# Fitting a minibinder to an S24 family peptidase

The starting design was an 85-residue helical minibinder that rested its first helix, third helix and a loop against an S24 family peptidase from Shewanella algae.

Target sequence: MEKICLTEDQPLEWLISGNDSLKEFVTIPGLELAASAGDGSYVISEDESQGIKVTKHWLHEKGLCQKSLVMIKTVGDSMLPTIPEGASIIVDTTDKLYQREGVYAIRNGEELCVKRLRYDSFEQELNIISDNPLYPIRTVKSDKLVNVCVIGRVVKLLVDI

Starting binder: SEEEEEEEEEEIEEDVALWIANFLEVHGGIAGLVRLLAKFGGDLDKLTDFMVEQYIKSNPRVKEKNIPRYREIIRRLLEEYLAQQ

The two are predicted to dock like this:
């Protein structure tokens, strides 16, 4: 159990004991941003009825923990073509280290934003990138990096057609 | 139950510890923390309040009832890191 399986070979224990349990579903709760209290605090509520079911197999395959995951419905077109307007995303809230480039949910005041984060270690600057080229790249310099609030890395996209 | 409360408190402490370690990794380690404290005039209460705010903004599953506990843990860990100088 102490190491990640890096090959198609799985431990026999997994194949025998976990096979039926890996077909089970778990619910990833939907995350909603609630209106702040009068003091400027921000409150986010979770609602399992607004979530999505995923298999334990998928969680195991991706090395993800159910307790770390939330689902967020996106708005706007700033991440086209990567994220279609109205798509939902699953976010791993324990994966916040943007030195690894990726798509992240971040918080800008009360507004939740989904952006590509690319860290330039030479300049010690964070580029906050909308994949839609009609939107400008925003660069956060080293003295302002502490103000960037990362909720987590996007690990799954859910699109209704 | 008492077992569920102990598991919740242990989970809170582990989550905060991981978050602070990751924060330091991104922001220049202990030296970065010292520079951030200097921006607050050396006022550890202000630094603690800032870190609590950042934790809440970055961790949407924080419940309001637990904020005093998060602050307590964050303050203790900040003191521990700063004492390593």

Along binder helix 1, W19, N22 and V26 lay against target loop residues K96, L97 and Y98, respectively. Binder F23, H27 and F50 gathered around target V146. In the binder's loop, P60 met the target's hydrophobic L31, I44 and I151, while R61 formed a salt bridge with target E46. All structures and outcomes here came from computational prediction, and none from experiment.

## Round 1: V26->N

The binder mutation V26->N gave a large predicted loss against the parent sequence, meaning the best design so far. Valine in helix 1 had rested against target Y98, and the variant could not be placed reliably. A polar amide probably made a poor neighbour for that aromatic ring.

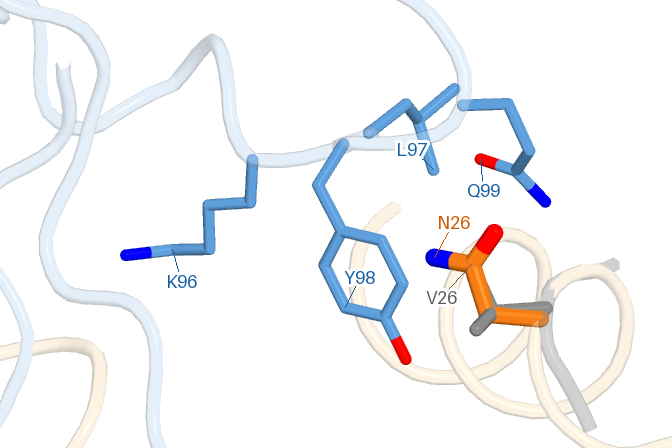
V26->N laid onto the parent's pose near target L97 and Y98, with the old side chain gray, the new one orange and target residues blue. Only one of the repeated predictions is pictured each time, with dashes for its possible hydrogen bonds; the text goes by what most predictions agree on, which may be fewer bonds.

## Round 2: N22->Q

N22->Q produced a predicted gain and was carried forward. Glutamine kept this helix 1 position's contact with target L97 and added a hydrogen bond to the backbone of target T94, plausibly because its extra methylene extended the amide's reach. Binder E25 also settled against L97.

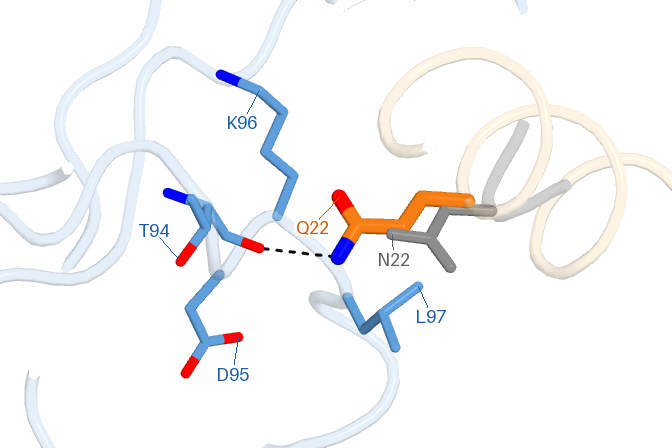
N22->Q beside target T94, D95, K96 and L97.

## Round 3: E14->G + R61->Q

Together, E14->G + R61->Q caused a large predicted loss. Binder E14 had only grazed target K67, whereas R61 had engaged target E46, V70 and the K67 backbone. No dependable pose emerged. Glycine may have destabilized helix 1, and neutral glutamine could not preserve the salt bridge, but the two effects were not separated.

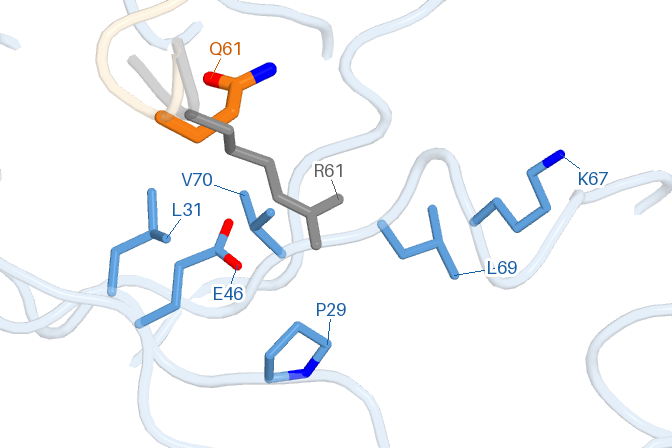
R61->Q laid onto the parent's pose near target E46, K67 and V70.

## Round 4: K57->R + R61->F

A predicted gain followed K57->R + R61->F, and both mutations entered the parent sequence. In the loop, phenylalanine gave up the salt bridge and spread across target I44, K67, S68, V70 and T93. In helix 3, R57 stayed against target C149, while its backbone hydrogen bond moved from target R107 to Y42. Broad aromatic packing may have outweighed the lost charge pair, although neither mutation was tested alone.

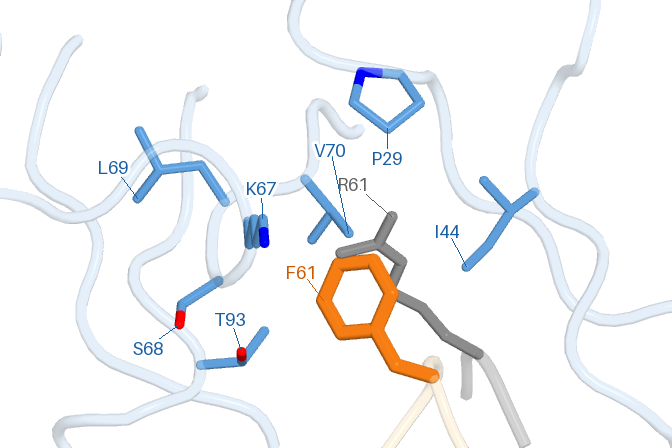
R61->F among target I44, K67, S68, V70 and T93.

## Round 5: E25->K + F61->M

E25->K + F61->M led to a predicted loss. Of the phenylalanine's target partners, methionine retained only I44, suggesting that a flexible chain covered this surface less well than a ring. In helix 1, K25 still touched target L97, but the backbone hydrogen bond to target Q99 disappeared. Either change could have mattered.

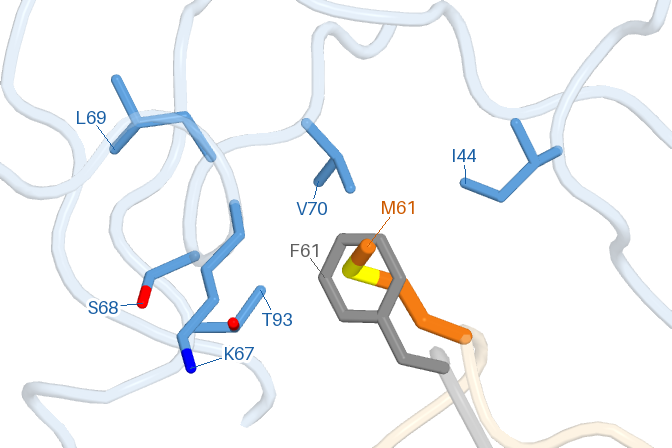
F61->M near target I44, S68, V70 and T93.

## Round 6: E11->V + R57->D

With E11->V + R57->D came a large predicted loss. Valine removed the salt bridge between helix 1 and target K67. Aspartate remained on target C149 but lacked the backbone hydrogen bond to target Y42. The binder shifted, and helix 1 shed contacts with target K96, L97 and Q99, so the cost probably extended beyond the mutated sites.

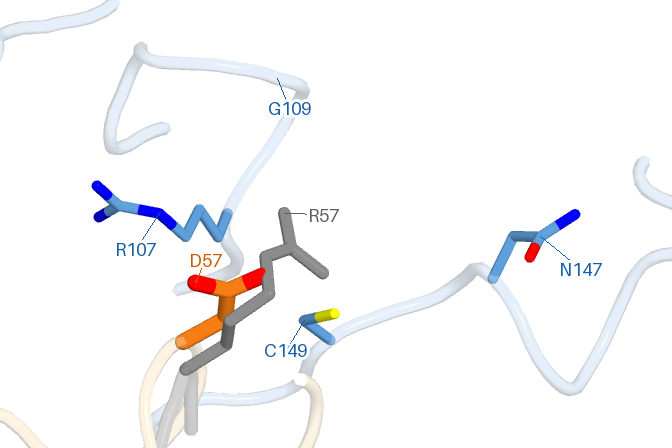
R57->D near target R107, G109, N147 and C149.

## Round 7: I56->P

The single mutation I56->P brought a large predicted loss. Isoleucine had merely brushed target Y42, and proline made no lasting contact, so the contacts explained little. Proline lacks the backbone NH needed for helical hydrogen bonding and may have distorted helix 3 beside binder R57 and S58.

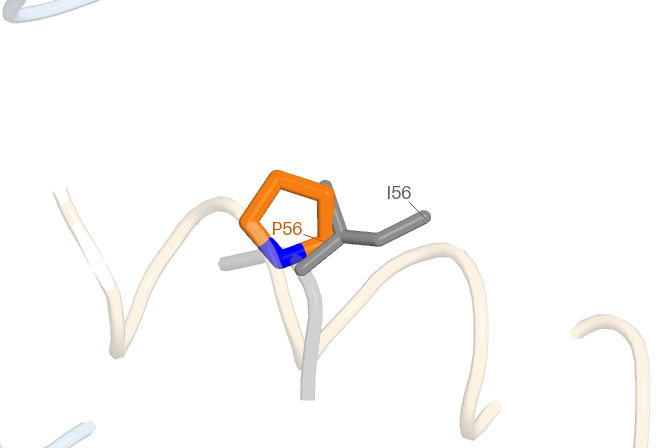
I56->P in the binder, with no target residue close enough to be drawn.

## Round 8: R57->F + P60->L

The pair R57->F + P60->L resulted in a predicted loss. F57 lay against target R107, G109 and C149. L60 kept target L31 and I151 but exchanged Y42 and T93 for V70, while neighbouring binder F61 left target I44 and K67 and reached L31. The new packing may not have repaid this rearrangement of the loop's contacts.

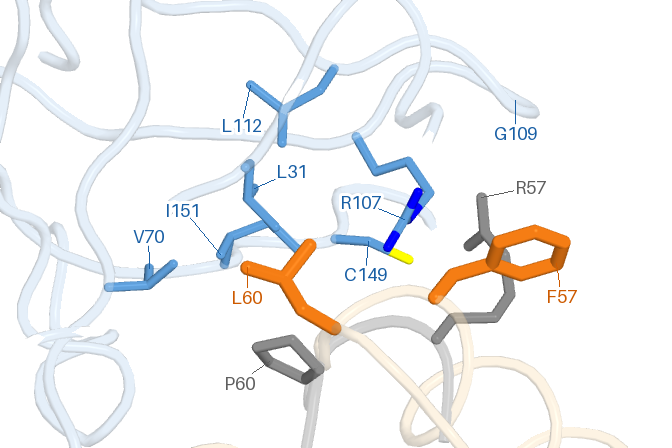
R57->F + P60->L with target L31, V70, R107, C149 and I151.

## Round 9: H27->N + P60->V

H27->N + P60->V yielded a predicted gain, and the variant became the parent sequence. In helix 1, histidine had leaned on target L145 and V146; asparagine stayed on V146 and hydrogen-bonded to its backbone. Valine preserved the loop's hydrophobic contacts with target L31 and I151 while releasing Y42 and T93.

Elsewhere, binder L36 reached target V146 and binder R57 engaged target R107, although F61 lost target K67 and V70. A closer fit around V146 was a plausible benefit, but the credit belonged to the pair.

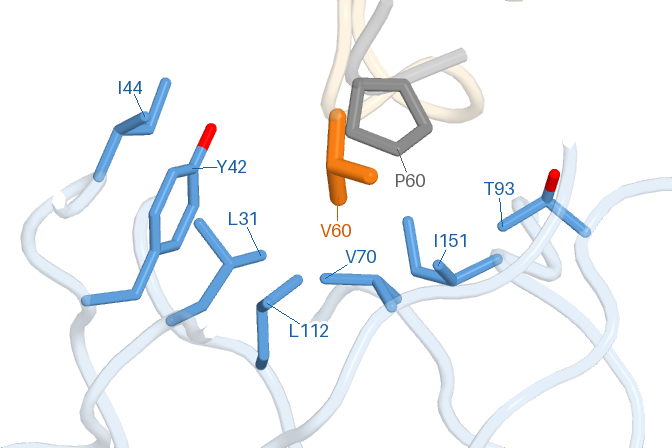
P60->V near target L31, Y42, T93 and I151.

## Round 10: E25->S + V26->T

E25->S + V26->T left the prediction essentially unchanged, and the parent sequence stood. Serine kept the backbone hydrogen bond to target Q99, and threonine stayed on target Y98, though neither touched L97. Threonine is branched like valine, which may explain why it was tolerated here when asparagine had not been. A new hydrogen bond from binder Q22 to the target's L97 backbone may also have compensated.

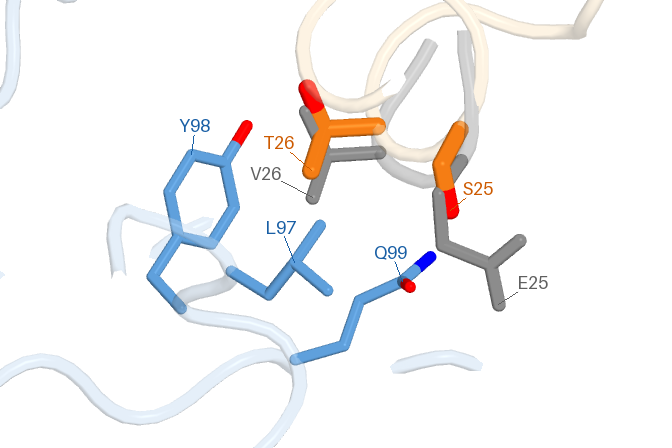
E25->S + V26->T beside target L97, Y98 and Q99.

## Round 11: L18->F + R57->E

Combining L18->F + R57->E gave a large predicted loss. In the parent sequence, L18 on helix 1 had contacted target T94, and R57 had lain along target R107 and C149. The variant's placement was too uncertain to interpret. Crowding by the ring and the charge reversal were both possible causes.

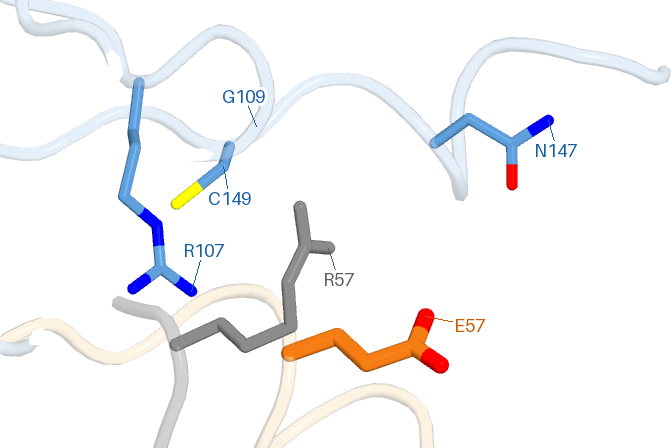
R57->E near target R107, G109, N147 and C149.

## Round 12: R57->E + S58->Y

For R57->E + S58->Y, the outcome was a predicted loss. These helix 3 positions had engaged target R107, C149 and K96, but the binder now adopted a different pose. E57 formed a salt bridge with target K115 and a hydrogen bond to target S78, while Y58 met target P136 and R138. Attractive as these contacts looked, they apparently did not make up for abandoning the earlier arrangement.

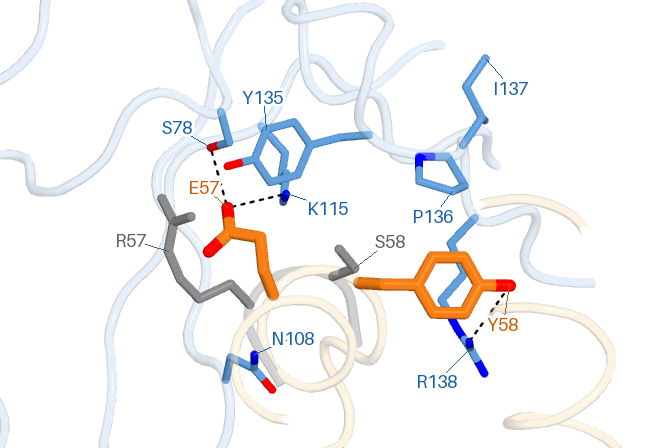
R57->E + S58->Y near target S78, K115, P136 and R138, with the parent binder laid onto the new pose.

## Round 13: N27->Y

N27->Y registered a predicted loss. Tyrosine touched target L145 and V146, and it hydrogen-bonded to the backbone of L145 instead of V146. The contacts alone showed no obvious defect, though the compact amide may have suited this site better than a bulky ring.

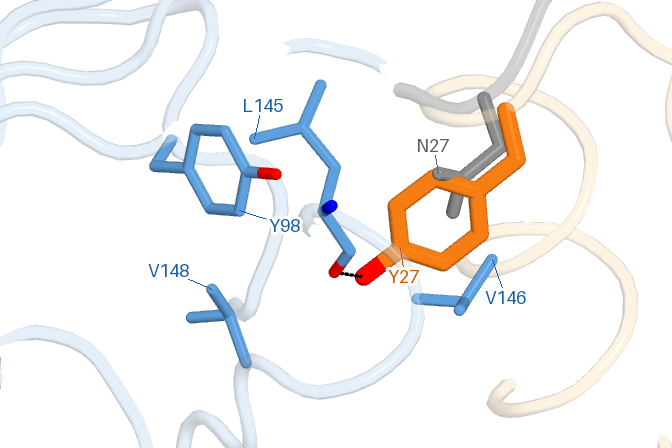
N27->Y near target Y98, L145, V146 and V148.

## Round 14: N27->D + V60->W

A large predicted loss accompanied N27->D + V60->W. Aspartate stayed against target V146 but lost the bond to its backbone, as expected if asparagine had been the hydrogen donor. Tryptophan reached target I72 and L112 as well as L31 and I151. An unpaired charge, an oversized ring or both may have outweighed that extra contact.

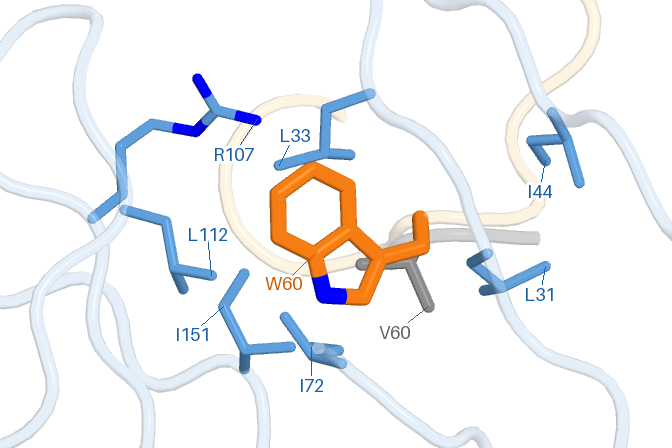
V60->W among target L31, I72, L112 and I151.

## Round 15: E11->K + S58->T

E11->K + S58->T produced a predicted loss. Lysine broke the salt bridge with target K67 and found no stable partner. Threonine preserved the backbone hydrogen bond to target K96 and added contact with target C149, while binder R57's backbone bond switched from target R107 to Y42. The missing salt bridge was a reasonable suspect, as in round 6, but was never isolated.

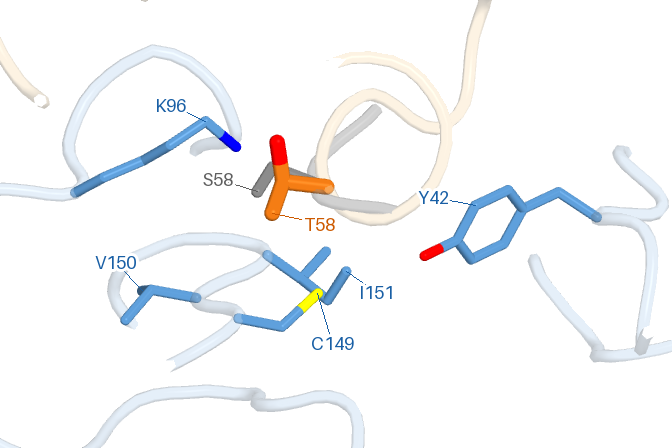
S58->T near target Y42, K96 and C149.

## The design with N22->Q + H27->N + K57->R + P60->V + R61->F

The best design was the one from round 9. It represented a large predicted gain over the start, and its interface was modelled with confidence.

Final binder: SEEEEEEEEEEIEEDVALWIAQFLEVNGGIAGLVRLLAKFGGDLDKLTDFMVEQYIRSNVFVKEKNIPRYREIIRRLLEEYLAQQ

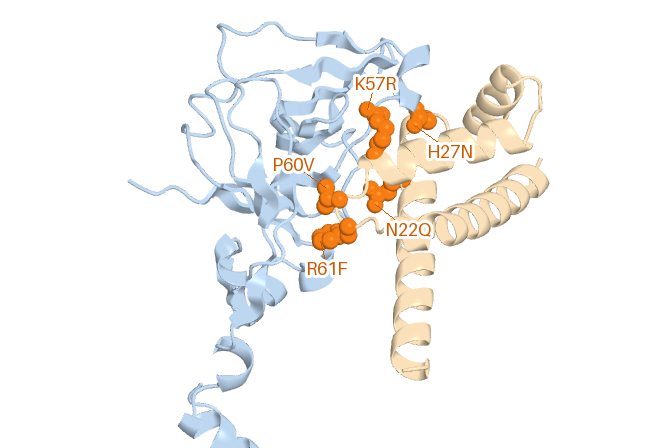
The whole final complex, with the target pale blue, the binder pale orange and side chains that differ from the start as orange spheres.

## What this target wants from a binder

The predictions favored neutral amides that reached the target's backbone: binder Q22 for T94 and K96, and binder N27 for V146. Nonpolar packing surrounded these bonds, with binder L18, W19 and V26 along the target's T94 to Q99 loop, and binder F23, L36 and F50 around target V146.

They also favored an acid at binder position 11 opposite target K67, arginine at 57 along target R107 and C149, a compact hydrophobe at 60 against target L31 and I151, and an aromatic ring at 61 over target S68 and T93. These preferences came from paired mutations and were therefore less certain.

The clearest things to avoid in the binder were asparagine at 26, tyrosine at 27 and proline at 56. Pairs that included an acid at 27 or 57, or a residue larger than valine at 60, also gave predicted losses, even when they created new contacts.